Client: The target is a MafI family immunity protein from Sphingobacterium: MDFEEVNRILFFTKKENIIINTLKSLLSNALLLGVKMECKLIVEEYIKYNEFGLAFEHIVYELGENDIRITNEFYFDLKKIADLMEINEDEYRPMLLKLIS

The starting nanobody is: QVQLVESGGGLVQAGGSLRLSCAASGFIDISSVTGWYRQAPGKEREFVAAITRLLGITYYADSVKGRFTISRDNAKNTVYLQMNSLKPEDTAVYYCAVNTGPSIRVPESYDYWGQGTQVTVSS

In silico complex, binder last:
Amino acid sequence: MDFEEVNRILFFTKKENIIINTLKSLLSNALLLGVKMECKLIVEEYIKYNEFGLAFEHIVYELGENDIRITNEFYFDLKKIADLMEINEDEYRPMLLKLIS
Amino acid sequence: QVQLVESGGGLVQAGGSLRLSCAASGFIDISSVTGWYRQAPGKEREFVAAITRLLGITYYADSVKGRFTISRDNAKNTVYLQMNSLKPEDTAVYYCAVNTGPSIRVPESYDYWGQGTQVTVSS
Repeated sequence: MDFEEVNRILFFTKKENIIINTLKSLLSNALLLGVKMECKLIVEEYIKYNEFGLAFEHIVYELGENDIRITNEFYFDLKKIADLMEINEDEYRPMLLKLIS
Repeated sequence: QVQLVESGGGLVQAGGSLRLSCAASGFIDISSVTGWYRQAPGKEREFVAAITRLLGITYYADSVKGRFTISRDNAKNTVYLQMNSLKPEDTAVYYCAVNTGPSIRVPESYDYWGQGTQVTVSS
């Protein structure tokens, strides 16, 4: 494995760790806002399988499906990880803006 | 009950392009994932790409990244696989499938499967 390959692997691993930690923090905050324990279990399983997009999507789904009120700070935190994962804000903004109290 | 019908397969020269379609009938949960798998003769079924219904989040096998693009049209209950820069090793029967389980990369997590469409890439 050459130097360029090692650097690519290290960069990818660092990005994955940031995504994992931010998803766990977002999940913790979603639970405090009223998301149910079933969501926690499903999201944690997605993270375990490195299905970070599905983990994120499930949190968004549960917030919208259960009409969970969120704050501007929560929305900003959610957007930060969506941007890191290159998820288009247009897909979730209309639904989630309605939930800001 | 969901029924899936693939279309768009055929014979194409290496370097060419094909667009596969997966049309679904019946109820599809908004939290579902539609995936494409392929199976060449004598080989196991291989993950190709997947897209989530709610947010359109995409996943690709390393072997197809940069060449294949998955997309969806929720109004038509249809998922597309645009295949560019095709190679003889892409020759396979391509299946679409719908998953509501936690893992998109194993065929056992998919609840519904289409009948498949043949893609043949000649050198």

Consultant: All structures and binding outcomes here are a computer model's predictions, not measurements.

Client: Numbering sequentially along each chain, binder L55 touches target F56, E57, V60, E91 and Y92, and binder Y59 hydrogen-bonds to target L54's backbone. Do L55R and Y59N strengthen or weaken the complex?

Consultant: They are predicted to weaken it greatly, so the start remains the parent. No reliable pose emerges. Arginine may suit leucine's partly hydrophobic site poorly, despite the acids nearby.

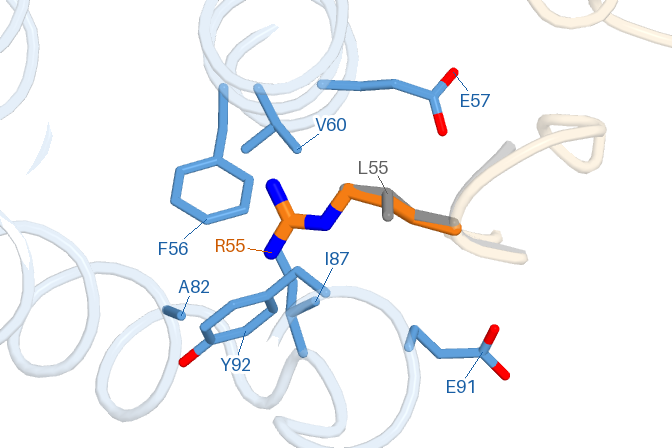
L55R overlaid on the parent's pose near target F56, E57 and Y92, with the old side chain gray, the new orange and target residues blue. Here and below, any dashes link polar atoms that lie close in one sampled model; the text follows the consensus of the predictions, so the two can differ.

Client: What's the likely effect of L55G, I57W and S103R? Binder L55 occupies that same site, I57 rests against target G53 and I87, and binder S103 grazes target E51.

Consultant: Likely a large loss in binding, with no dependable pose. Glycine removes leucine's packing surface, and tryptophan may be too bulky.

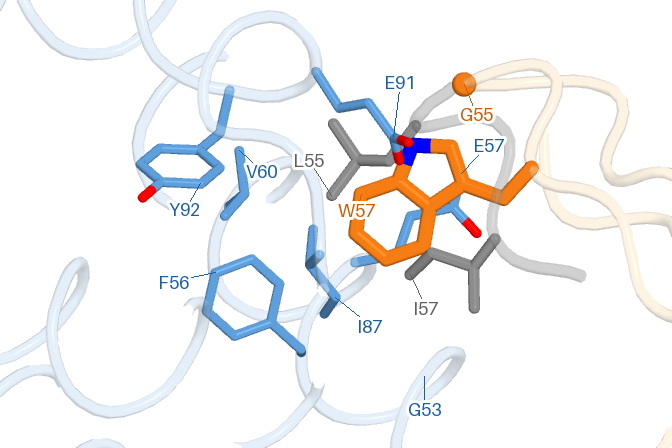
I57W and L55G beside target G53, F56 and I87.

Client: Does a design with I57W, Y59Q and S103F outperform the parent? The old residues meet target G53 and I87, L54's backbone, and faintly E51, respectively.

Consultant: No, it is predicted to underperform badly and cannot be placed reliably. Tryptophan is again a suspect, though never tried alone.

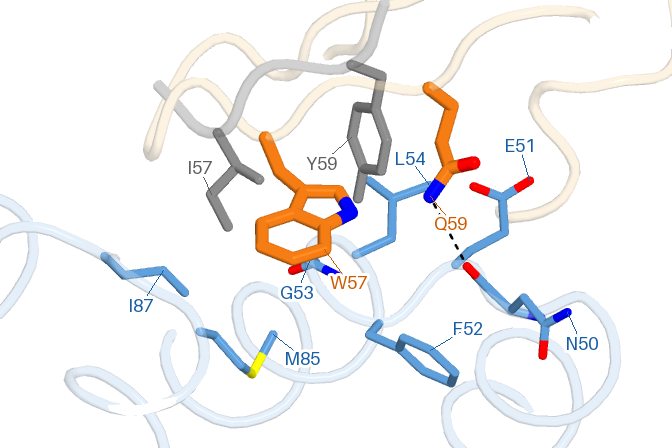
I57W and Y59Q near target G53, L54 and I87.

Client: Are I30R, S31N and I57L favourable? Binder I30 touches target Y61, binder S31 has no steady partner, and binder I57 meets target G53 and I87.

Consultant: Yes, favourable in the prediction, and this becomes the parent. R30 keeps target Y61 and adds a salt bridge to E65, N31 also reaches Y61, and L57 keeps isoleucine's partners. Binder L54 gains target V60 and a backbone hydrogen bond with E57. Charge pairing and extra packing plausibly both help.

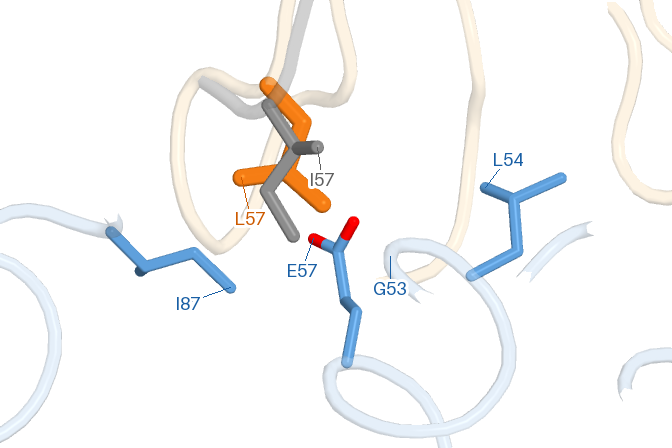
I57L beside target G53 and I87.

Client: Do D29S and I104V strengthen or weaken the complex? Binder D29 only brushes target Y61, as I104 does target L54.

Consultant: They strengthen it in the model, and both carry forward. S29 stays peripheral, while V104 settles against target L54, suggesting the smaller hydrophobic side chain fits better.

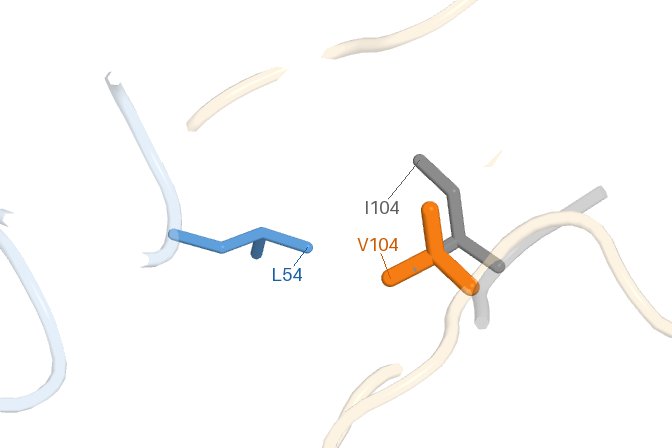
I104V beside target L54.

Client: What's the likely effect of N31K, L55R and L57T? Binder N31 touches target Y61, L55 sits by target F56 and Y92, and L57 covers target G53 and I87.

Consultant: Likely a large loss in binding. There is no trustworthy pose, but making both leucines polar probably sacrifices hydrophobic packing.

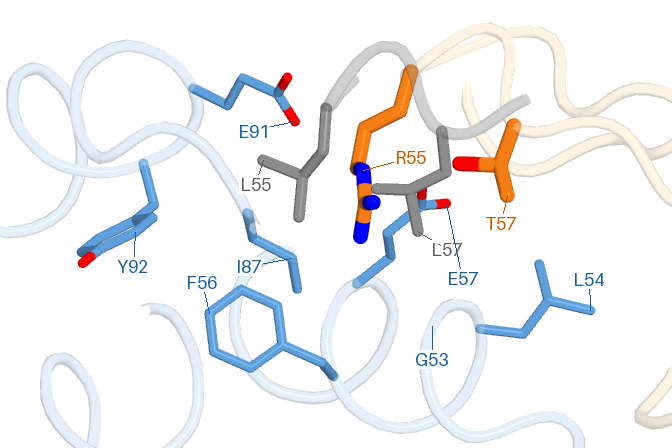
L55R and L57T near target G53, F56, I87 and Y92.

Client: At those same two sites, does the L55F and L57F design outperform the parent?

Consultant: No, its predicted binding is far worse. F57 keeps target G53 and I87, but F55 trades target F56 for V60. Binder L54 loses its backbone hydrogen bond with target E57, and framework R72 its salt bridge to target E91. The rings may push their neighbours out of position.

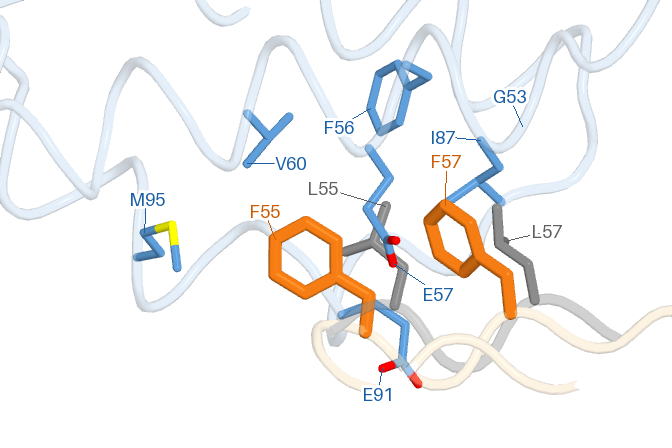
L55F and L57F among target F56, E57, I87 and E91.

Client: Are R30L and L54N favourable? Binder R30 pairs with target E65, and binder L54 lies against target E57, Y61 and M95.

Consultant: No, they are computed to be strongly unfavourable. L30 touches target Y61 but cannot form the salt bridge, and N54 retains only target E57. Either the lost charge pair or the lost packing could be responsible.

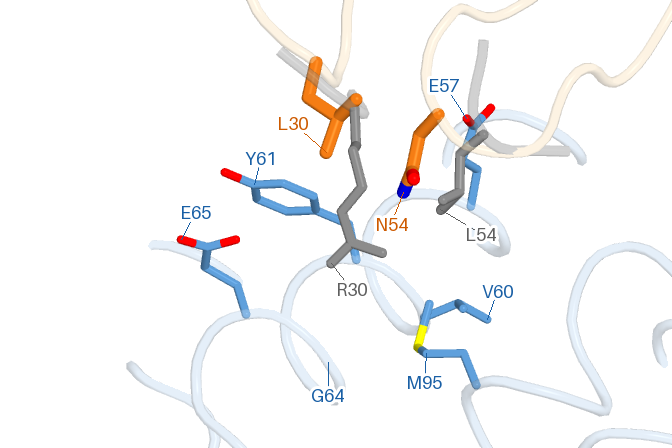
L54N and R30L near target E57, Y61, E65 and M95.

Client: Do T52S and D111G strengthen or weaken the complex? Binder T52 leans on and hydrogen-bonds to target E57, while binder D111 makes no lasting contact.

Consultant: They are predicted to strengthen it, giving a new parent. S52 keeps the hydrogen bond, and G111 stays off the interface. Binder N31 gains a hydrogen bond to target H58, while binder V33 and V104 gain packing against target L54 and E51, respectively. Dropping threonine's methyl may allow closer seating, and removing a negative charge may suit this acidic surface.

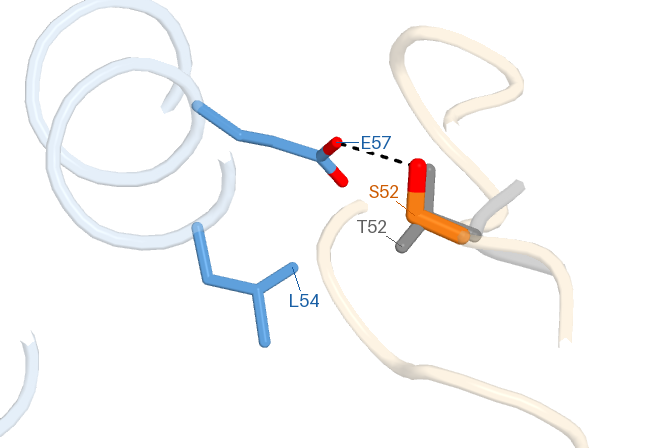
T52S beside target L54 and E57.

Client: What's the likely effect of L54Y and Y59N? Binder L54 contacts target E57, V60, Y61 and M95, and binder Y59 now only skims target E51 and L54.

Consultant: Likely a loss in binding. Y54 keeps those neighbours but loses the backbone hydrogen bond with E57, and N59 has no steady partner. Binder R30, P102 and V104 also lose packing, so the larger ring may shift the interface.

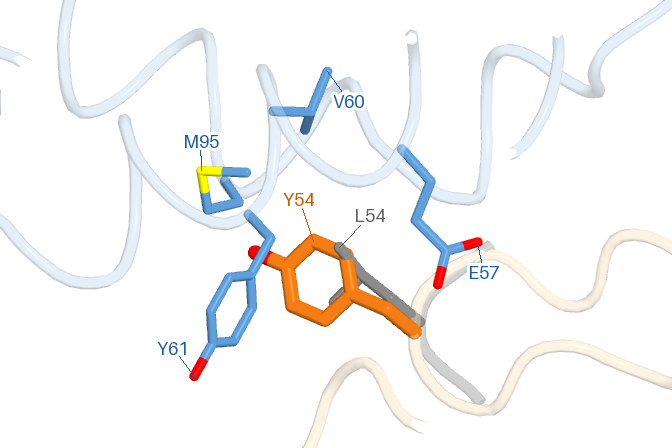
L54Y among target E57, V60, Y61 and M95.

Client: Does a design with L55R and L57M outperform the parent? L55 touches target F56, E57, E91 and Y92, and L57 touches target G53 and I87.

Consultant: No, it is expected to bind far worse, and finds no convincing pose. Methionine is a mild swap, so arginine seems the likelier cause.

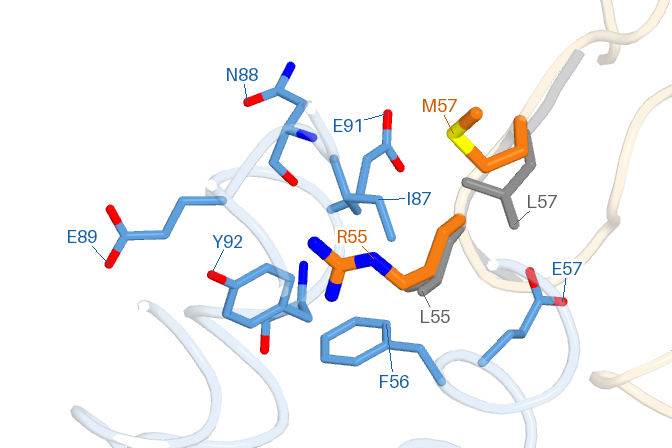
L55R and L57M overlaid on the parent's pose near target F56, I87 and Y92.

Client: Is L55R favourable when paired with N99Y? L55 has the same partners, and binder N99 lightly touches target Y46.

Consultant: No, strongly unfavourable in the model, again without a reliable pose. L55R fares badly with varied companions, which suggests its site cannot accommodate a long, charged side chain.

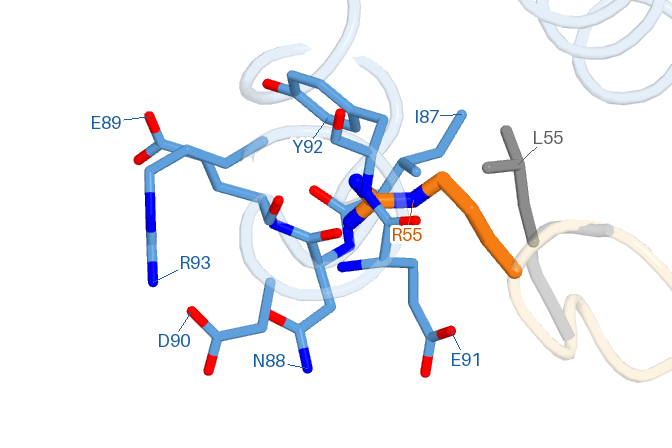
L55R overlaid on the parent's pose near target I87, E91 and Y92.

Client: Do I28L, N99L and V106L strengthen or weaken the complex? Binder N99 grazes target Y46, and the other two have no steady contact.

Consultant: They strengthen the modelled complex, and all are kept. L99 brushes target Y46 and L54, while L28 and L106 remain uninvolved. Binder N31 gains contact with target E57, and binder P102 loses target Y46. These small shifts don't clearly explain the gain.

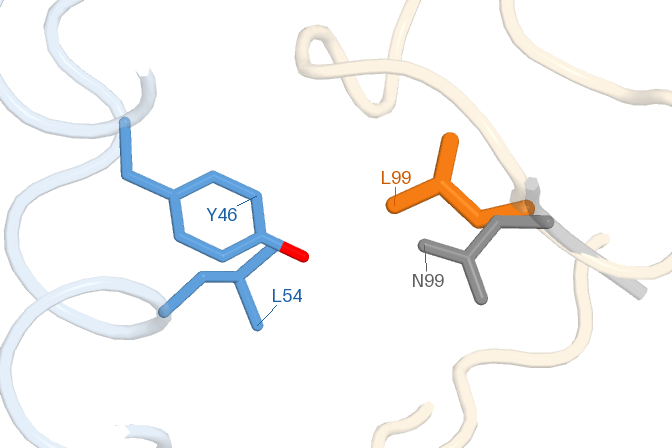
N99L near target Y46 and L54.

Client: What's the likely effect of Y59V and S103H? Y59 skims target E51 and L54, and S103 skims target Y49 and E51.

Consultant: Likely a loss in binding. H103 rests against Y49, but V59 has no steady contact and binder L54 loses target V60. Tyrosine at 59 may matter more than its light contacts suggest.

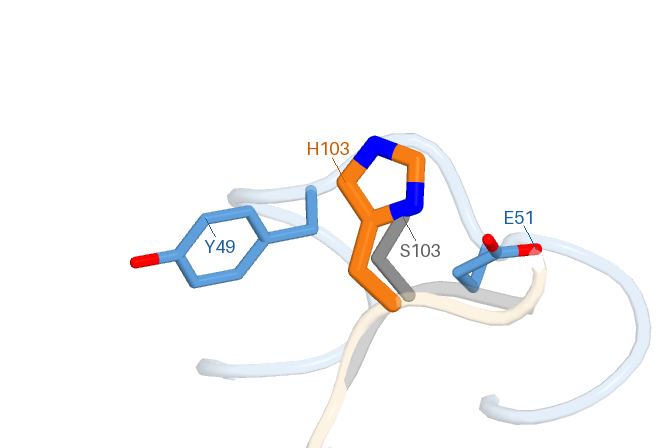
S103H beside target Y49 and E51.

Client: Does a design with S52G, Y59R and S103D outperform the parent? S52 hydrogen-bonds to target E57, and Y59 and S103 make those same light contacts.

Consultant: No, it is predicted to underperform by a wide margin. R59 forms a salt bridge with target E51, and D103 meets target Y49 but brings its negative charge close to E51. G52 loses the hydrogen bond, and binder L54 and V104 shed contacts. Repulsion and the missing hydroxyl probably outweigh the new bridge.

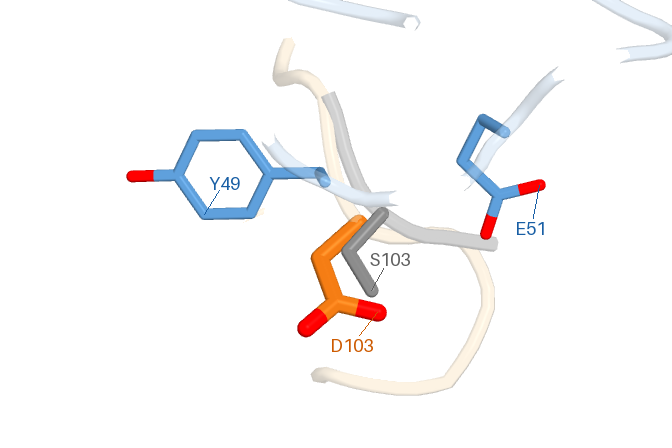
S103D beside target Y49 and E51.

Client: Are V33Y, L54N and V104N favourable? Both valines touch target L54, V104 also holds target E51, and binder L54 spans target E57, V60, Y61 and M95.

Consultant: No, the prediction is strongly unfavourable, with no credible pose. The asparagines probably give up hydrophobic packing, and tyrosine may crowd position 33.

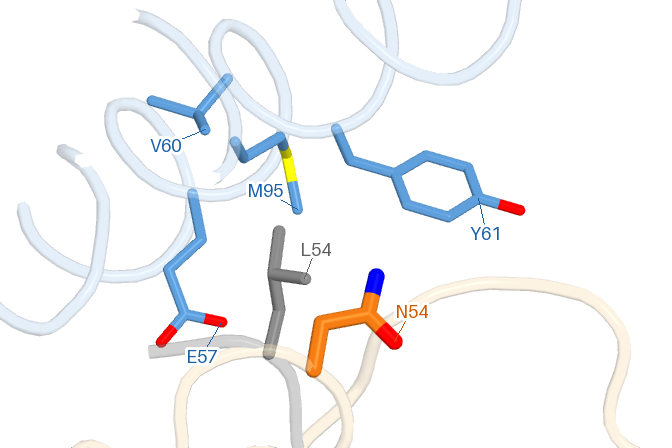
L54N near target E57, V60, Y61 and M95.

Client: Which design is best overall?

Consultant: The one combining I28L, D29S, I30R, S31N, T52S, I57L, N99L, I104V, V106L and D111G. It has a confidently modelled interface and far better predicted binding than the start: QVQLVESGGGLVQAGGSLRLSCAASGFLSRNSVTGWYRQAPGKEREFVAAISRLLGLTYYADSVKGRFTISRDNAKNTVYLQMNSLKPEDTAVYYCAVLTGPSVRLPESYGYWGQGTQVTVSS

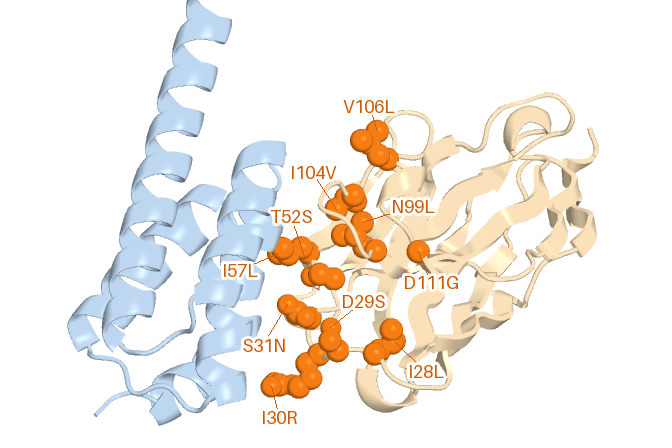
The final complex, with the target pale blue, the binder pale orange and changed side chains as orange spheres.

Client: What does this target want from a binder?

Consultant: The predictions favour leucines at CDR2 positions 54, 55 and 57, covering the mostly helical target patch of G53, F56, V60, Y61, I87, Y92 and M95. Target E57 takes hydrogen bonds from a small hydroxyl side chain at binder 52 and through the backbone at 54 and 55.

Around that core, they favour arginine at 30 for target E65, asparagine at 31 for target H58 and Y61, and valine at 104 for target E51 and L54. Binder V33, R72 and P102 stay in place, meeting target L54, E91, and E45 with Y49, respectively.

They disfavour arginine, glycine or phenylalanine at 55, asparagine or tyrosine at 54, aromatic bulk at 57, an acid near target E51, and replacing binder Y59 or S103. Every design combines swaps, so each single-position preference remains an inference.